The target is a WXG100 family type VII secretion target from Janibacter: MAWLGMNLETVSGEIPKWSSLSEEVGSIINNTNTQVQAANEAWNGTDSDQFVGDWNDKYRPALEQIKQMIDQLVDQLTQDVNQQRETSGA

The starting design is a 70-residue minibinder: DLFKLLKENKSKFKRFVKKNPKFSKKLKEADEEVFKELEKELEKINPELAKKVKKILKEFKEFKKIVKEL

Structure prediction before any mutation:
């Protein structure tokens, strides 16, 4: 109900775009995890060791937090759209 | 654009944030400087991923700016 009075057509068109952004963040996480795994097998440099550590300790958790925030917004918008449609007798 | 809808509906977004204290906590804990560091490091390894992170960082900065105006 936080988004009560929204234009259903406009909001329904934006929800997939927000979901796509969440998927894009997930793709960044997955691709970087793959590169970190490959780095453990091929890299011998101090810079790559530091990035692997920073990725696991700092960067990945930050991206996961952003993804969760986007997903919460998508969930709330979806609930509000469904409530408006149910009121209309869908 | 991800946060264009939020800009156009600031009062609704403010209400959402107030009703969702876990969301507000996550937003306060999020640090843009971490994403700036990630962008720089990814540029060395995968410039295409770095571009995606740069886009996410821009969207996130606008997001926090809107919330700060609450």
């Amino acid at each position: 109900m936080a988004w009560l009075g929204m234009n259903l057509e406009t909001v329904s068109g934006e929800i997939p775009k927000w979901s796509s952004l969440s998927e894009e963040v997930g793709s960044i996480i997955n691709n970087t995890n793959t590169q970190v795994q490959a780095a453990n097998e091929a890299w011998n440099g101090t810079d790559s060791d530091q990035f692997v550590g920073d990725w696991n300790d700092k960067y990945r958790p930050a991206l996961e937090q952003i993804k969760q925030m986007i997903d919460q917004l998508v969930d709330q918008l979806t609930q509000d759209v469904n409530q408006q449609r149910e009121t209309s007798g869908a | 654009d991800l946060f264009k809808l939020l800009k156009e509906n600031k009062s609704k977004f403010k209400r959402f944030v107030k009703k969702n204290p876990k969301f507000s906590k996550k937003l306060k804990e999020a640090d843009e400087e971490v994403f700036k560091e990630l962008e720089k490091e990814l540029e060395k390894i995968n410039p295409e991923l770095a571009k995606k992170v740069k886009k996410i960082l821009k969207e996130f900065k606008e997001f926090k700016k809107i919330v700060k105006e609450l």

The site is mostly helical, with aromatic and aliphatic side chains among polar ones, and includes the target's N-terminal loop. All structures and binding effects here are computed, and only experiments could confirm them. Every mutation is in the binder. Our first working design is the starting sequence, which has no reliable pose on the target.

If we change valine 34 to glutamine, with no known contacts to go on, is the binder predicted to hold on any differently? Yes, less well. This more polar variant also lacks a dependable pose, so the cause is unclear.

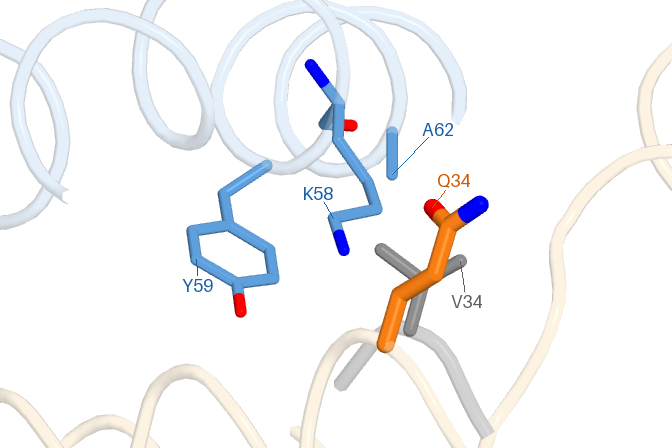
Valine 34 to glutamine near target Lys58, Tyr59 and Ala62, with the old side chain gray, the new one orange and target residues blue. Throughout, dashed lines are the polar contacts of just the one model drawn; the text goes by what most predictions agree on, which may be fewer bonds.

Would glutamate 37 to histidine with lysine 52 to glutamine, both without established partners, tighten or loosen the modelled grip? Loosen it. Two charges are removed, but with the binder still unplaced we cannot tie the loss to either.

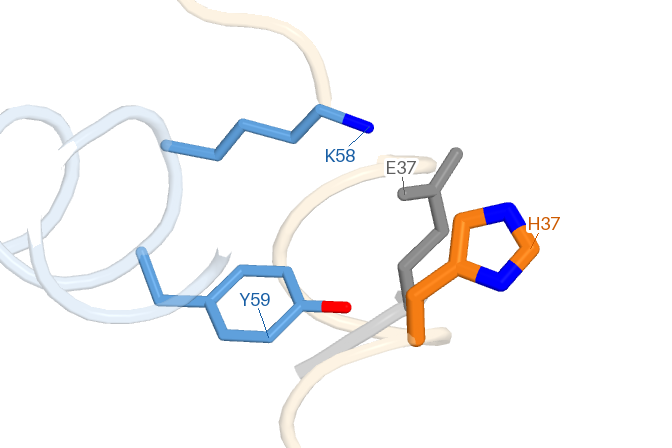
Glutamate 37 to histidine near target Lys58 and Tyr59.

True or false: leucine 38 to isoleucine, again with contacts unknown, would boost predicted affinity. False; it goes down. Branching next to the backbone suits a helix less well, which might matter, though no trustworthy pose emerges.

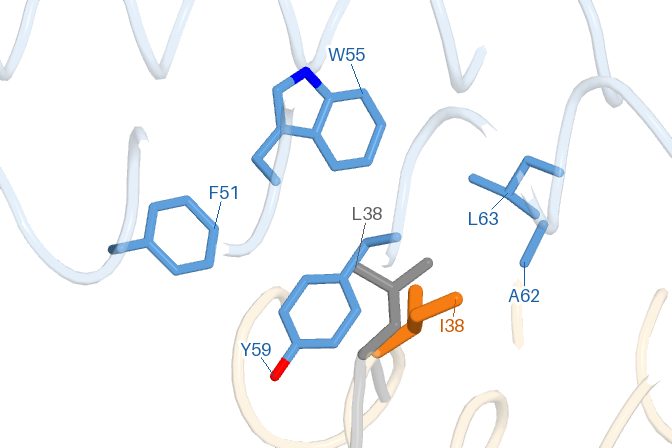
Leucine 38 to isoleucine near target Phe51, Trp55, Tyr59 and Leu63.

Take leucine 27 to phenylalanine with leucine 38 to glutamate, neither yet placed on the target. Relative to the working design, is this variant computed to be tighter or looser? Looser. Its position stays uncertain, and we cannot separate the added bulk from the added charge.

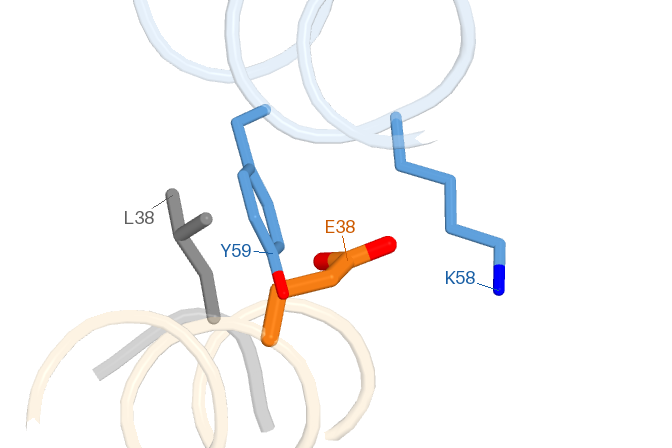
Leucine 38 to glutamate near target Lys58 and Tyr59, with the old binder laid onto the new pose.

May I ask whether isoleucine 45 to glutamate, whose partners are likewise undefined, is bad news for predicted binding? Yes, it is. A charge may spoil a useful hydrophobic surface, but no firm pose supports that guess.

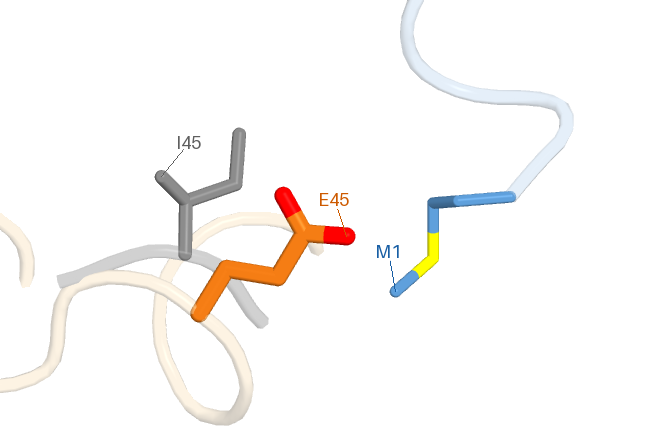
Isoleucine 45 to glutamate near target Met1, with the old binder laid onto the new pose.

Glutamate 41 has no assigned contacts either. Which way does glutamate 41 to tyrosine shift computed affinity? Downward. Offering an aromatic ring does not settle the binder anywhere, and the drop goes unexplained.

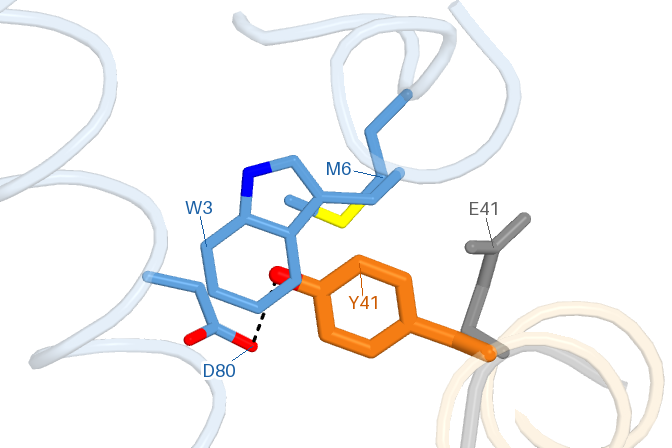
Glutamate 41 to tyrosine near target Trp3, Met6 and Asp80, with the old binder laid onto the new pose.

If we swap valine 53 to arginine, still without known contacts, does the modelled hold change? Yes, it weakens. A long charged side chain may fit poorly in place of a small hydrophobic one, but the pose remains too doubtful to tell.

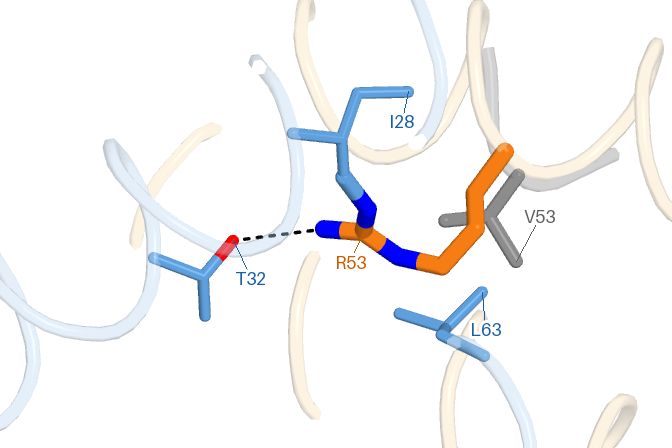
Valine 53 to arginine near target Ile28, Thr32 and Leu63.

Would leucine 2 to phenylalanine with arginine 15 to lysine, at two more unplaced positions, tighten or loosen the predicted grip? Loosen it. There is no credible interface to explain why, and the starting sequence remains the working design.

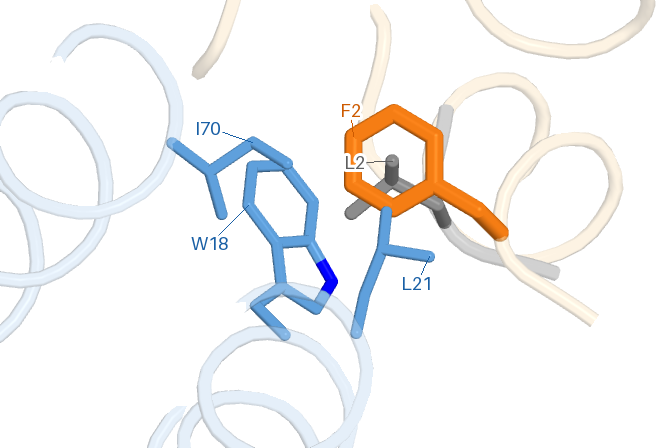
Leucine 2 to phenylalanine near target Trp18, Leu21 and Ile70.

True or false: leucine 2 to methionine with lysine 26 to arginine, neither having known partners, would raise computed affinity. True, and by a lot. A well-defined pose appears, in which Met2 rests on the target's Trp18, while Arg26 hydrogen bonds to its Gln68 and lies against its Met69. Flexible methionine can mould itself to a ring, and arginine offers an amide more hydrogen-bond donors than lysine does. Either could be responsible, and both enter the working design.

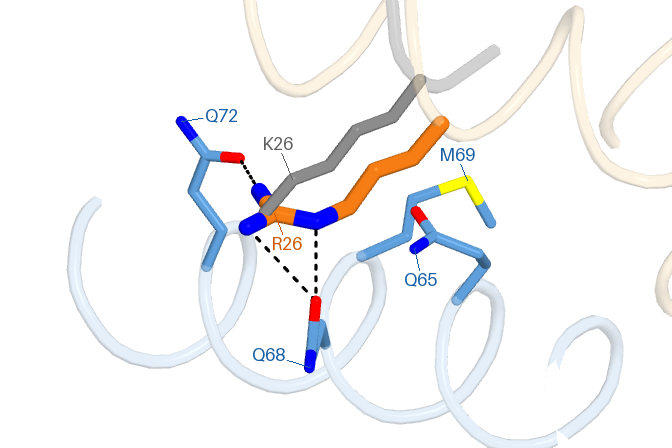
Lysine 26 to arginine near target Gln65, Gln68, Met69 and Gln72.

Now consider leucine 6 to arginine with isoleucine 45 to tryptophan. Leu6 touches the target's Trp3 and Trp18, and Ile45 its Gln35 and Phe51. Is the variant predicted to be tighter or looser? Far looser, and the pose is no longer reliable. Charge among the tryptophans, crowding beside Phe51, or both may be to blame.

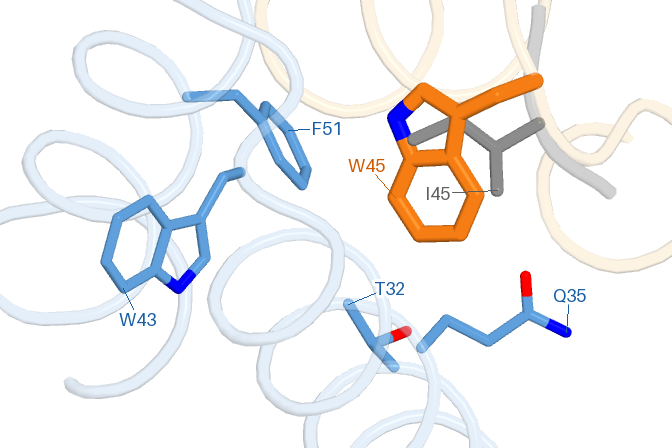
Isoleucine 45 to tryptophan near target Gln35, Trp43 and Phe51.

The binder's Phe60 leans on the target's Ile66. Is phenylalanine 60 to isoleucine bad news for modelled binding? No, it is good news. Ile60 keeps that contact, and the binder's Arg26 gains a hydrogen bond to target Gln65. The smaller hydrophobic side chain may let the helices sit together more comfortably. We carry it forward.

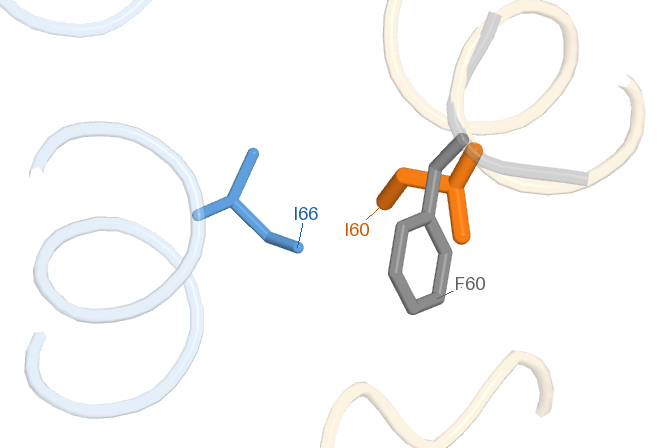
Phenylalanine 60 to isoleucine beside target Ile66.

The binder's Leu5 meets the target's Val11, Glu14 and Leu77. Which way does leucine 5 to isoleucine move predicted affinity? Neither way, to speak of. Ile5 keeps the same partners, suggesting that either hydrophobic shape serves. Elsewhere the binder gains contact with target Leu73 but gives up some with Ala2 and Gln72. Leucine stays.

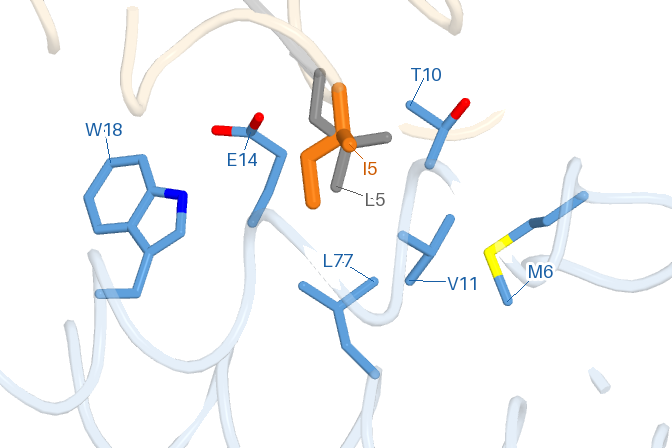
Leucine 5 to isoleucine near target Val11, Glu14, Trp18 and Leu77.

Suppose we make lysine 52 to leucine and phenylalanine 63 to tyrosine, where Lys52 touches target Ile28 and Phe63 nestles against target Trp18, Met69 and Leu73. Does the computed hold change? Yes, it weakens greatly. Leu52 touches the target's Glu24 and Ile28, Tyr63 loses Leu73, and the binder's Met2 shifts toward target Glu14. A hydroxyl may be unwelcome in that hydrophobic patch, though losing lysine's charge near Glu24 could also hurt.

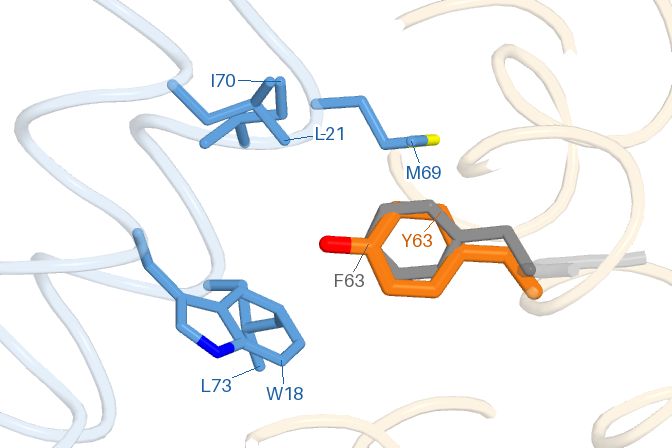
Phenylalanine 63 to tyrosine near target Trp18, Met69 and Leu73.

Would leucine 5 to asparagine with valine 34 to alanine tighten or loosen the predicted grip, given that Leu5 covers target Val11, Glu14 and Leu77, and Val34 meets target Lys58 and Tyr59? Loosen it sharply, leaving no dependable pose. Both mutations remove hydrophobic surface, plausibly weakening two separate footholds.

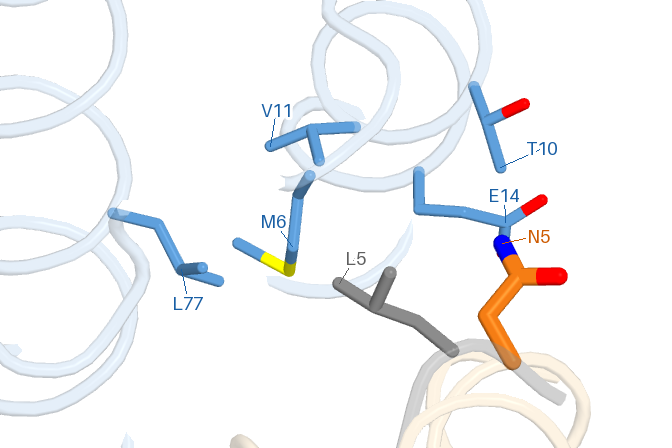
Leucine 5 to asparagine near target Val11, Glu14 and Leu77, with the variant laid onto the earlier design's pose.

The binder's Leu49 touches target Asn31, and its Glu59 touches target Leu21. True or false: leucine 49 to asparagine with glutamate 59 to valine would boost modelled affinity. True; it goes up. Asn49 now lies against the target's Ile28, and Val59 reaches its Trp18 as well as Leu21. The binder's Leu5 also picks up target Trp3 and Trp18, although a few other contacts lapse. Valine probably suits this greasy patch better than a carboxylate, but the mutations are untested apart. Both join the working design.

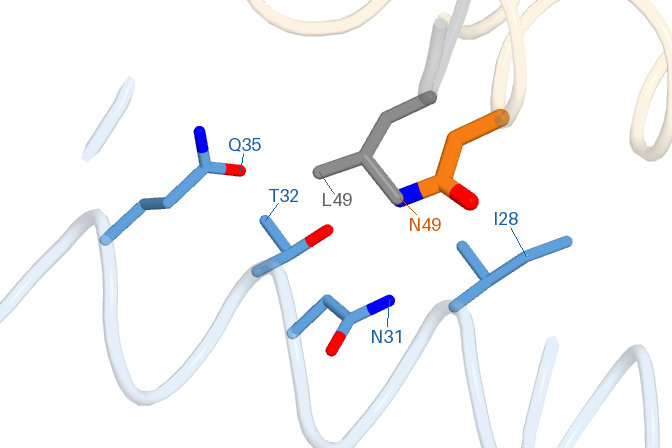
Leucine 49 to asparagine near target Ile28, Asn31, Thr32 and Gln35.

What about lysine 22 to leucine with isoleucine 45 to valine? Lys22 only grazes target Gln72, while Ile45 sits against target Trp43 and Phe51. Is the variant computed to be tighter or looser? Neither; it roughly matches the working design, which we keep. Leu22 finds no lasting partner, Val45 retains only Trp43, and the binder's Leu38 slips off target Trp55. A slightly smaller hydrophobic residue seems tolerable at 45.

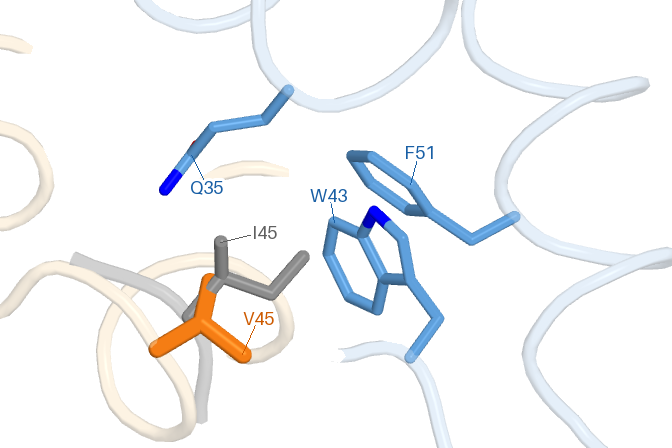
Isoleucine 45 to valine near target Gln35, Trp43 and Phe51.

Would you call leucine 5 to glutamine with leucine 38 to proline bad news for predicted binding? Leu5 now contacts the target's Trp3, Val11, Glu14, Trp18 and Leu77, and Leu38 its Phe51, Trp55, Tyr59 and Leu63. Yes, it is very bad news, and the binder can no longer be placed with confidence. Glutamine brings polarity into one hydrophobic cluster, while proline may distort the helix facing the other. Either could suffice.

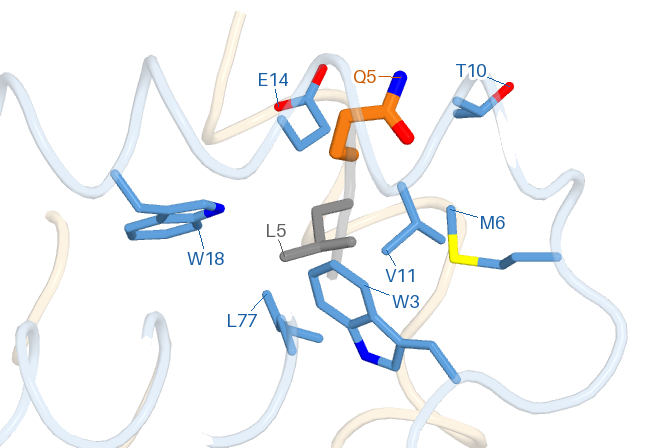
Leucine 5 to glutamine near target Trp3, Val11, Glu14, Trp18 and Leu77.

The binder's Phe16 lies among target Ala2, Trp3, Gln72, Leu73 and Gln76. Its Arg26 hydrogen bonds to target Gln65 and Gln68 and touches Met69. Which way does phenylalanine 16 to lysine with arginine 26 to alanine shift computed affinity? Downward. Lys16 keeps Trp3, hydrogen bonds to Gln76 and forms a salt bridge with target Asp80, while Ala26 merely touches Gln65 and Met69. The new polar links apparently cannot repay the lost ring packing and arginine hydrogen bonds together.

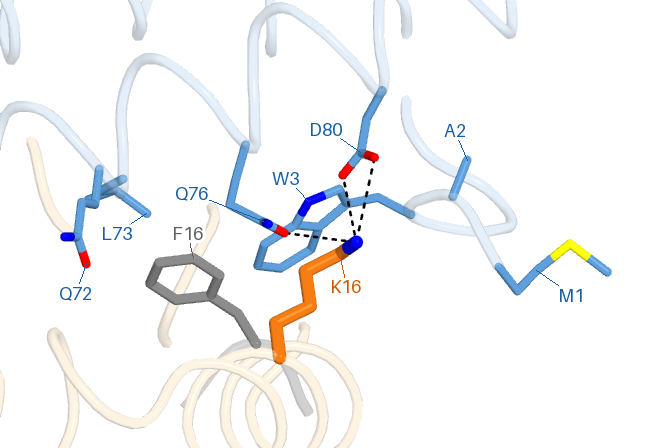
Phenylalanine 16 to lysine near target Trp3, Gln72, Leu73, Gln76 and Asp80.

If we swap in phenylalanine 13 to arginine and asparagine 49 to alanine, where Phe13 rests on target Trp3 and Asn49 on target Ile28, is the predicted hold any different? Yes, it is much weaker. Ala49 still touches Ile28, but Arg13 makes no stable contact, and the binder's Leu5 also loses Trp3. Disrupted packing around that tryptophan is the likelier cause, though the pair prevents a firm assignment.

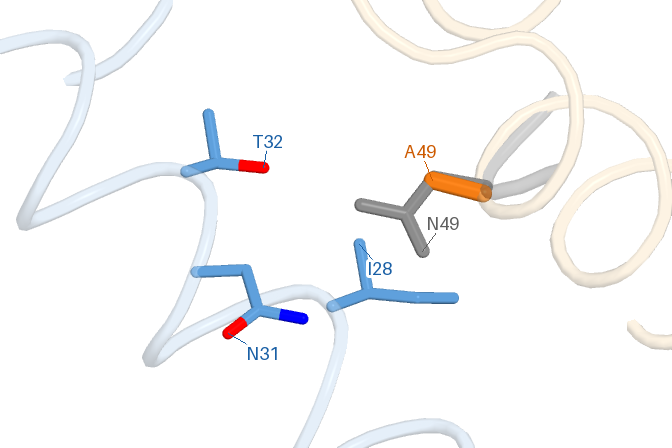
Asparagine 49 to alanine near target Ile28, Asn31 and Thr32.

The best design overall carries leucine 2 to methionine, lysine 26 to arginine, leucine 49 to asparagine, glutamate 59 to valine and phenylalanine 60 to isoleucine. It has a confidently modelled interface and is predicted to bind far better than the start: DMFKLLKENKSKFKRFVKKNPKFSKRLKEADEEVFKELEKELEKINPENAKKVKKILKVIKEFKKIVKEL

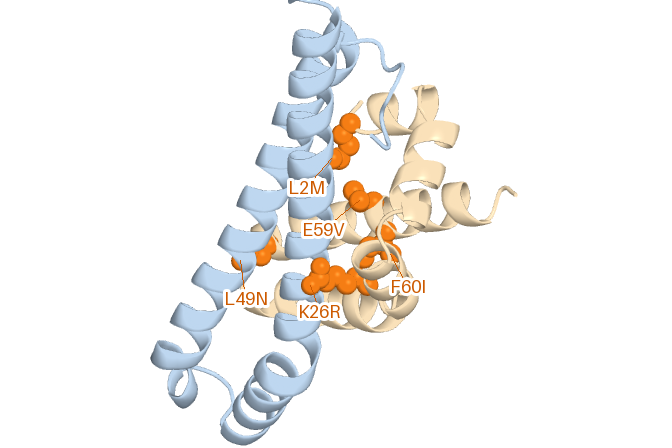
The final complex, with the target pale blue, the binder pale orange and side chains that differ from the start as orange spheres.

So what does this target want? The predictions favor hydrophobic cover for its Trp3 and Trp18, supplied by the binder's Met2, Leu5, Leu6, Phe13, Phe16, Val59 and Phe63, with isoleucine also acceptable at 5. They favor aliphatic side chains at binder positions 34, 38 and 45, facing the target's aromatic stretch of Trp43, Phe51, Trp55 and Tyr59, and isoleucine over phenylalanine at 60, against target Ile66.

Polar partners complete the modelled interface. The binder's Arg26 hydrogen bonds to target Gln65 and Gln68, its Glu37 pairs with target Lys58, and its Lys55 with target Glu24.

The predictions argue against charged or polar replacements at binder positions 5, 6, 13, 16 and 38, tyrosine at 63, tryptophan or glutamate at 45, and proline in the helix at 38. Most of those warnings come from paired mutations, so they apply more surely to the combinations than to any one residue.